User: My target is a PTS EIIB type-2 domain-containing protein from Eubacteriales: MIMKKLKVIIACGSGAVTSTMCSGIVKEIAENNGISAEVTTCSIMEFESQHQSYDVKFTTMGYKFPEEEKYAMNIFPLITGLNAAACKEKIAQMLINAAQEK

My starting design is a 93-residue minibinder: PSERERRLAIFNLLQKGLEKILREAYRGASDEEIKRLARKYAKMIVEAYRESGGGNPSEEEAAKALKNMAEYFKELAKKMTFEEVLKEAAKFQ

The predicted pose of the binder on its target:
């Protein structure tokens, strides 16, 4: 049985170090929930041109997603540590929902 | 104190802390640019907290955020120049 693989993009305005930290957290959440995810990190410029081809979209900046984007959210709380546990729960639920729908 | 006064106090605490953090991470950066960037990040912290279901951060929560942001900018400075950080930050309003 071929497992559905989610394409996840993470945009971090603070460069590769922050993108790697956030990528690791998202990958761990996916693994803990049995979800196969391909996580790509990028700059904000790359995000604006590329994000349409991804299933789930995370940013750490003030990019505002249209309400039609069901699988997009801000994950800056992972960096600040404020409500990080709640943020991780929302990430997990979003990944689960996206995997089920795709 | 009023809710508005508490929000302003926390915002100022975050901004002042971020100015100190940025000055340590990016020695030689102009005071004006550091203040402007610190204000932008303070705004981002408060807005993301509100969007995640929080209200206004407490002083303890603000201190926690500043501790994490110190680590964040310490690592960032190993990879990005101050000018590069300013360019990326300019894309957010």
């Amino acid at each position: 049985m071929i497992m559905k693989k989610l394409k996840v993009i993470i945009a971090c305005g603070s460069g590769a170090v922050t993108s790697t930290m956030c990528s690791g957290i998202v990958k761990e959440i996916a693994e803990n929930n049995g979800i196969s995810a391909e996580v790509t990190t990028c700059s904000i410029m790359e995000f604006e041109s590329q994000h349409q081809s991804y299933d789930v979209k995370f940013t750490t900046m003030g990019y505002k997603f249209p309400e039609e984007e069901k699988y997009a959210m801000n994950i800056f709380p992972l960096i600040t540590g404020l409500n990080a546990a709640a943020c991780k729960e929302k990430i997990a639920q979003m990944l689960i929902n996206a995997a089920q729908e795709k | 104190p009023s809710e508005r006064e508490r929000r302003l106090a926390i915002f100022n605490l975050l901004q002042k802390g971020l100015e100190k953090i940025l000055r340590e991470a990016y020695r030689g950066a102009s005071d004006e640019e550091i203040k402007r960037l610190a204000r932008k990040y303070a705004k981002m912290i408060v807005e993301a907290y509100r969007e995640s279901g929080g209200g206004n951060p407490s002083e303890e929560e603000a201190a926690k955020a500043l501790k994490n942001m110190a680590e964040y900018f310490k690592e960032l400075a190993k990879k990005m120049t101050f000018e590069e950080v300013l360019k990326e930050a300019a894309k957010f309003q």

How does it sit?

Model: The binder's second helix lays Tyr41, Met44, Ile45 and Ala48 against target Phe76, while its Tyr49, Glu61 and Ala65 meet target Leu82. Binder Lys64 and Asn68 hydrogen-bond to the backbone of target Gly81 and Thr80, respectively. Binder Tyr72 rests on target Thr18 and Ile79, and binder Phe92 on target Ile44, Met61 and Gly62. All structures and binding effects here are computed, and only experiments could confirm them.

User: Does A65V with Y72M make a better or a worse binder?

Model: A far worse one, by prediction. Ala65 sits against target Leu82 and Tyr72 against target Thr18 and Ile79, but the mutant has no reliable pose. Valine may crowd the first site, or methionine may poorly replace a broad ring.

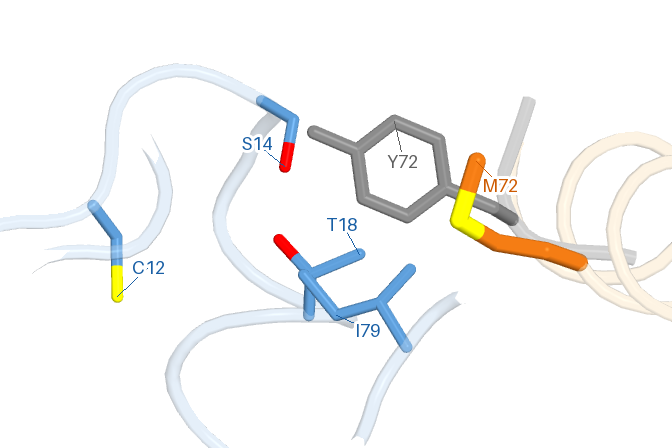
Y72M near target Ser14, Thr18 and Ile79, with the old side chain gray, the new one orange and target residues blue. Only one of the repeated predictions is pictured each time, with dashes for its possible hydrogen bonds; the discussion ignores those that don't recur across predictions.

User: What's the binding verdict on E51Q, G54S, N68H and L76F together?

Model: Unfavorable: much weaker predicted binding, with no dependable placement. Glu51 and Gly54 only graze the target, whereas Asn68 bonds to target Thr80 and Leu76 touches target Ser14. Larger rings at those two sites could disrupt the fit, though no mutation is isolated.

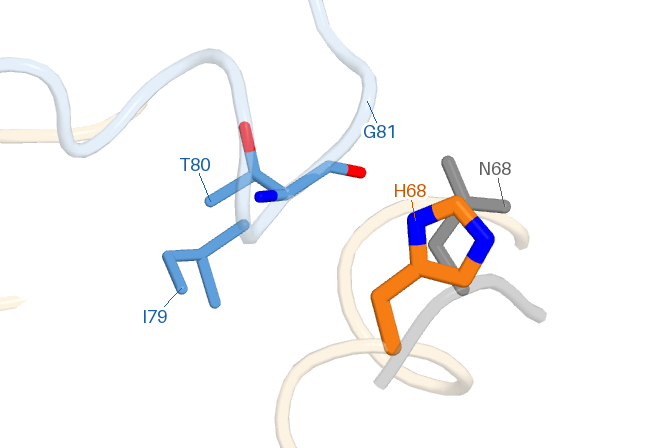
N68H beside target Ile79, Thr80 and Gly81.

User: Does the Y72N, F92L mutant bind more tightly or more loosely than the baseline?

Model: Far more loosely, the model predicts, and its position is uncertain. Both mutations remove aromatic rings, plausibly leaving less cover for target Thr18 and Ile79 at one site and Ile44, Met61 and Gly62 at the other.

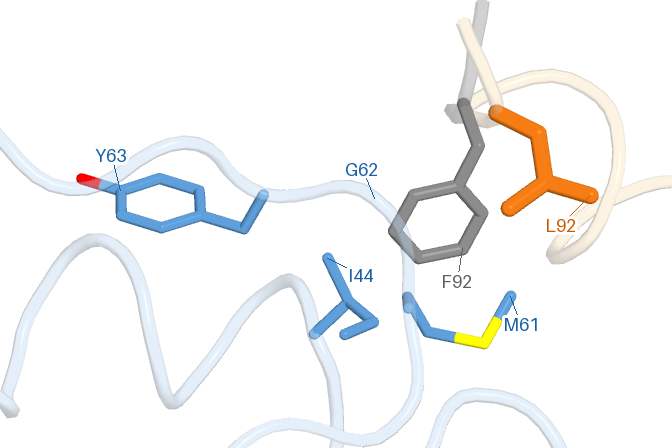
F92L, overlaid on the baseline pose, near target Ile44, Met61 and Gly62.

User: Does S52M with E75D weaken the interaction?

Model: No, it is predicted to tighten, and this becomes the baseline. Ser52 hydrogen-bonds to target Asn83; Met52 instead packs against target Pro77, Asn83, Ala86, Cys87 and Lys90. Glu75 merely brushes target Val17, but the shorter Asp75 hydrogen-bonds to the backbone of target Gly15, Val17 and Thr18, and to Thr18's side chain. A carboxylate suits the exposed backbone NH groups where a helix begins. Either mutation, or both, could supply the gain.

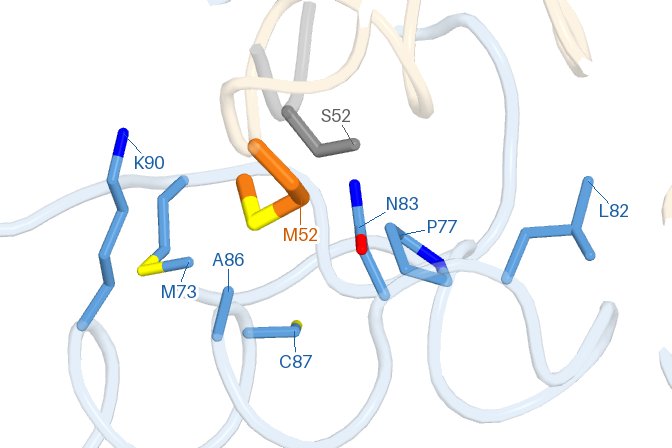
S52M among target Pro77, Asn83, Ala86, Cys87 and Lys90.

User: Before I order A65L with K91L, does it hurt binding?

Model: Yes, predicted binding suffers badly. Leu91 keeps Lys91's contact with target Ile44 but cannot form its salt bridge to target Glu48. Leu65 reaches target Thr80 as well as Leu82, yet binder Lys64 loses target Gly81 and binder Asp75 loses its bond to the target Thr18 backbone. The added bulk may displace the helix.

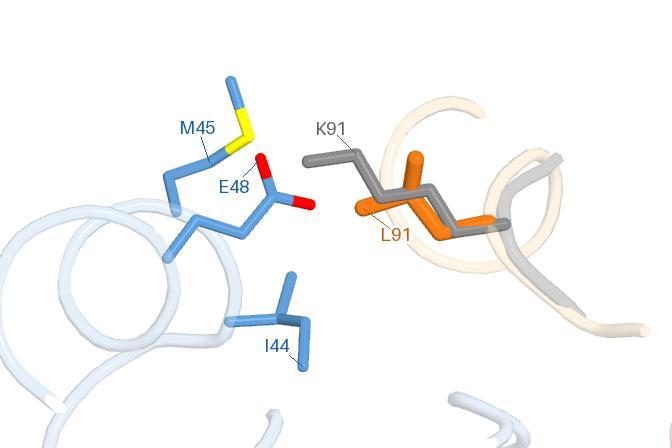
K91L beside target Ile44, Met45 and Glu48.

User: Do P57V, A65W, N68Q and F92V make it better or worse?

Model: Much worse in the prediction, with no trustworthy pose. Pro57 has no stable target contact to lose. Tryptophan could crowd target Leu82, glutamine could overshoot target Thr80's backbone, and valine could fall short of target Met61 and Gly62.

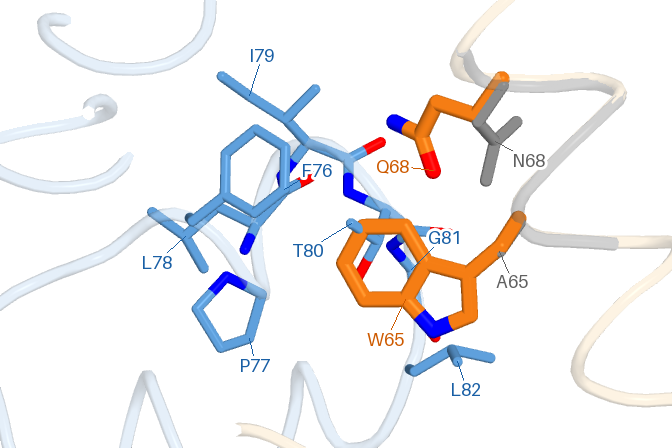
N68Q and A65W, overlaid on the baseline pose, near target Thr80, Gly81 and Leu82.

User: What's the verdict on M52W with N68V?

Model: Strongly unfavorable, as computed; no convincing complex emerges. Rigid tryptophan may not fit where flexible Met52 lies between target Pro77 and Lys90, and valine lacks the amide that bonds Asn68 to target Thr80.

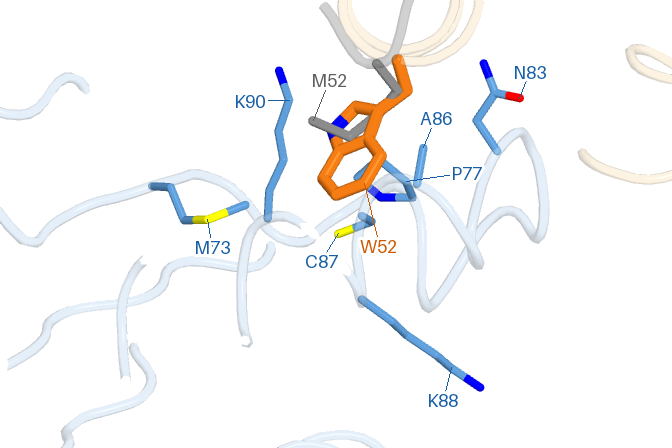
M52W, overlaid on the baseline pose, near target Pro77, Ala86 and Lys90.

User: Does P57I with N68V bind more tightly or more loosely?

Model: More loosely, by prediction. Ile57 just skims target Leu82. Val68 loses the hydrogen bond and only grazes target Ile79 and Thr80. Binder Tyr72 gains target Phe76, but binder Lys64 loses target Gly81 and binder Asp75 packs less on target Gly15. Since N68V retains a pose here, M52W probably contributes to the previous mutant's larger drop.

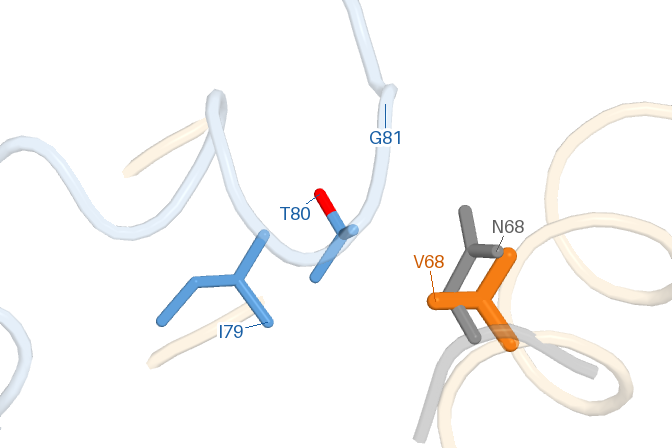
N68V beside target Ile79, Thr80 and Gly81.

User: Does I45V with G54L weaken the interaction?

Model: Yes, greatly in the model, leaving the pose unresolved. Valine shortens a side chain resting on target Phe76, while leucine may strain the glycine-containing binder loop near target Asn83.

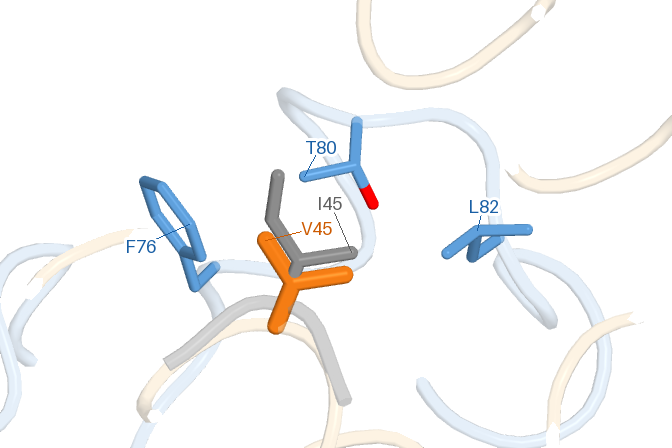
I45V near target Phe76, Thr80 and Leu82.

User: Would ordering M44E, E51Q, Y72L and Q93M together cost me binding?

Model: Yes, predicted binding falls steeply, with no credible placement. M44E puts charge where methionine meets the nonpolar target Met61 and Phe76, and Y72L removes the ring over target Ser14, Thr18 and Ile79. Either could matter, as could altering Glu51, whose backbone bonds to target Lys90, or Gln93, which touches target Lys64.

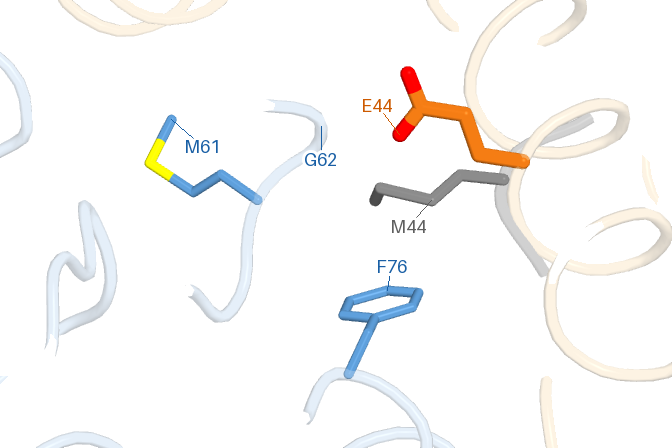
M44E, overlaid on the baseline pose, near target Met61, Gly62 and Phe76.

User: Is the N68T, Y72H mutant a better or a worse binder?

Model: Far worse, computationally, and it cannot be placed with confidence. Threonine may be too short to bond to target Thr80, and histidine offers a smaller, more polar ring to target Thr18 and Ile79.

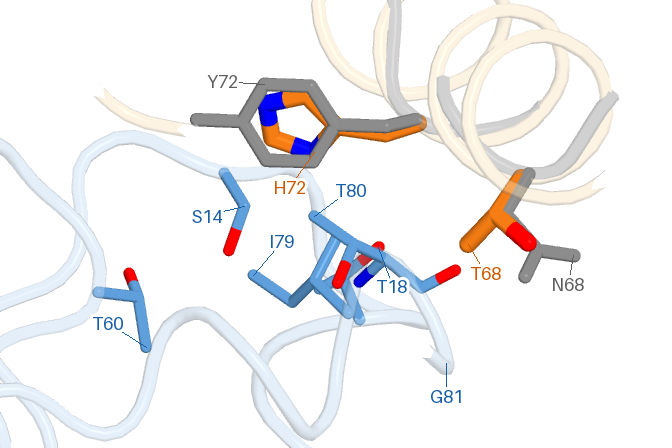
Y72H and N68T, overlaid on the baseline pose, near target Thr18, Ile79 and Thr80.

User: And the verdict on M52Q with A65K?

Model: Unfavorable: much weaker expected binding and no settled pose. Glutamine brings a polar tip to Met52's site by target Pro77, Ala86 and Cys87, and lysine puts length and charge against target Leu82. Both seem ill suited to nonpolar surroundings.

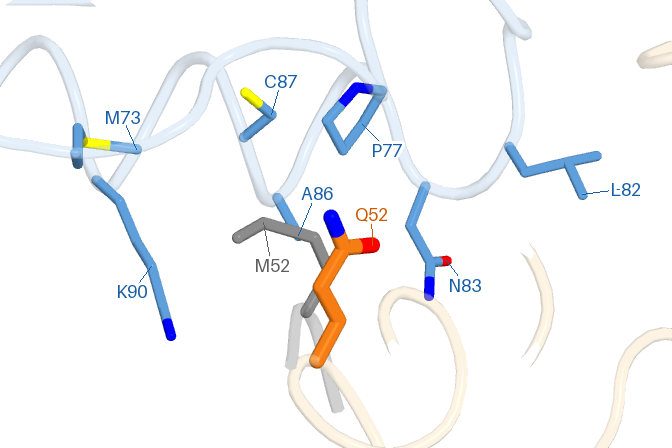
M52Q, overlaid on the baseline pose, near target Pro77, Ala86 and Cys87.

User: Is binding tighter or looser with M52D and F92L?

Model: Looser, as modelled. Asp52 keeps target Asn83 and forms a salt bridge with target Lys90, but gives up target Pro77, Ala86 and Cys87. Leu92 preserves contact with target Met61 and Gly62. Binder Ala48, Lys79 and Gln93 also lose contacts, so the new charge pair apparently cannot repay the lost packing.

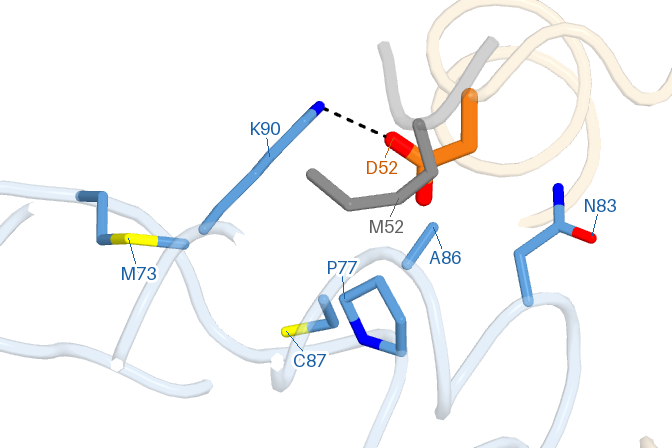
M52D near target Pro77, Asn83 and Lys90.

User: Does D75L with E88Y weaken the interaction?

Model: Yes, it is predicted to weaken. Tyr88 keeps Glu88's contacts with target Ile44 and Met61 and adds a hydrogen bond to target Gly13's backbone. Leu75, however, only packs on target Val17. Losing the aspartate's hydrogen bonds probably outweighs the tyrosine's addition.

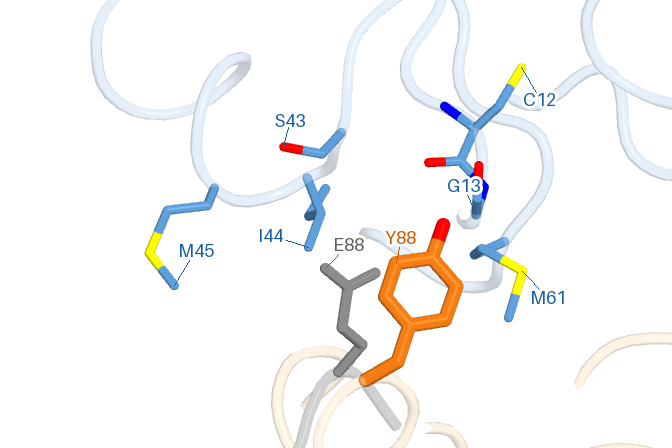
E88Y near target Gly13, Ile44 and Met61.

User: Before I45L with E88K goes on the order sheet, does it hurt binding?

Model: Yes, severely in the prediction. Leu45 keeps target Phe76 and adds Thr80, while Lys88 keeps target Met61 but loses Ile44. Binder Met44 gains target Gly62, but binder Lys64 loses target Gly81 and binder Tyr72 loses target Thr18, suggesting that the third helix shifts.

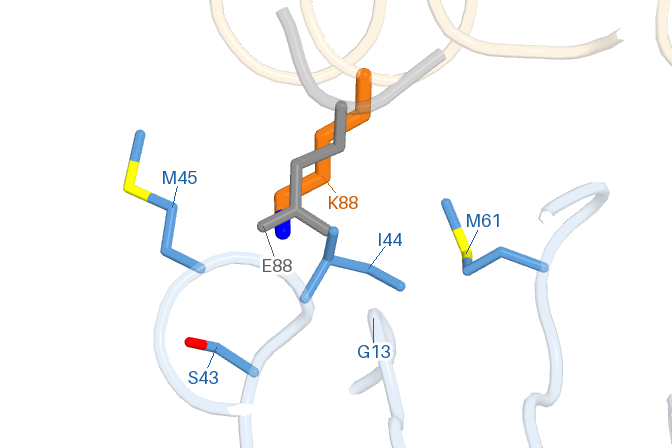
E88K near target Ile44 and Met61.

User: Do M44A and M80R make a better or a worse binder?

Model: A much better one, by prediction, and the new baseline. Ala44 keeps target Phe76 but releases Met61, and Arg80 makes no lasting contact where Met80 touches target Gly13. Binder Ile45 gains target Thr80, binder Ala48 gains target Phe76, and binder Glu47 forms a salt bridge with target Lys64, though binder Tyr41, Tyr72 and Asp75 each shed some packing. Alanine may let the helix settle closer, but the contacts don't fully explain so large a gain.

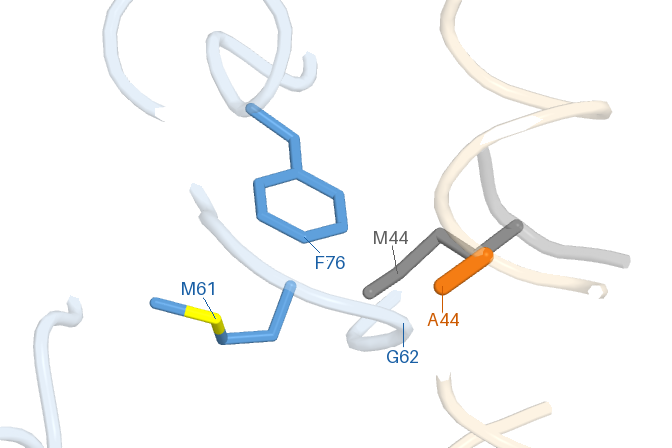
M44A beside target Met61, Gly62 and Phe76.

User: What's the verdict on Q15R, L76K, F92M and Q93N?

Model: Favorable: stronger predicted binding, so all four join the baseline. Lys76 keeps Leu76's contact with target Ser14 and adds a hydrogen bond to target Gly13's backbone, a plausible contributor. Met92 holds target Met61 and Gly62 but loses Tyr63. Asn93 retains the backbone bond to target Gly62 and contact with target Lys64, while position 15 stays clear of the interface. Binder Tyr41, Tyr72 and Asp75 regain their packing, though the Glu47 salt bridge goes and binder Ile45 and Ala48 leave target Phe76.

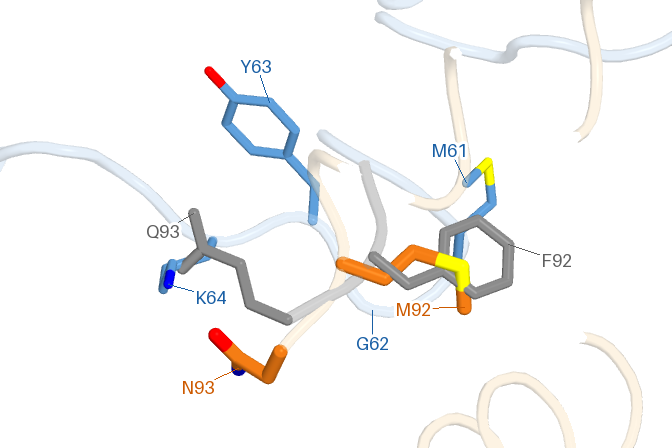
F92M and Q93N along target Met61, Gly62, Tyr63 and Lys64.

User: Does D75N with M92P bind more tightly or more loosely?

Model: Much more loosely, the model says. Despite its similar shape, neutral Asn75 loses Asp75's hydrogen bonds and scarcely reaches target Val17, suggesting that the charge matters. Pro92 leaves target Met61 and Gly62 and only grazes Tyr63, and binder Asn93 loses its backbone bond to target Gly62. Proline's constrained backbone may distort the tail.

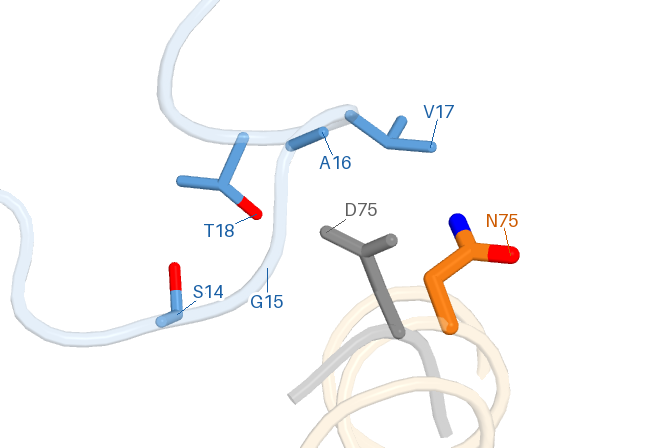
D75N beside target Gly15, Val17 and Thr18.

User: Which design is best overall?

Model: The one carrying Q15R, M44A, S52M, E75D, L76K, M80R, F92M and Q93N. It has a confidently modelled interface and is predicted to bind far better than the starting design.

Its sequence is: PSERERRLAIFNLLRKGLEKILREAYRGASDEEIKRLARKYAKAIVEAYREMGGGNPSEEEAAKALKNMAEYFKDKAKKRTFEEVLKEAAKMN

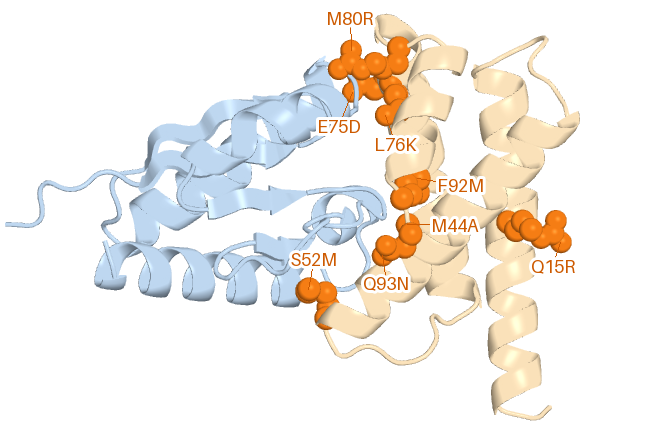
The final complex, with the target pale blue, the binder pale orange and side chains that differ from the start as orange spheres.

User: What does this target want from a binder?

Model: Every mutant combines mutations, so individual preferences are inferences. The predictions favor nonpolar packing around target Phe76, Pro77 and Leu82, with small alanines at binder positions 44 and 65, isoleucine at 45 and a flexible methionine at 52. They favor the broad ring of binder Tyr72 over target Thr18 and Ile79, and methionine or phenylalanine at binder position 92 against target Met61 and Gly62.

They also favor polar groups that meet the target's backbone: binder Asp75 at target Gly15, Val17 and Thr18, binder Lys76 at target Gly13, binder Asn68 at target Thr80 and binder Lys64 at target Gly81. Binder Lys91 supplies a charge partner for target Glu48.

On the binder, the predictions argue against enlarging Ala65, replacing Asn68 or Tyr72, removing Asp75's charge, placing polar or very bulky residues at 52, and putting proline at 92.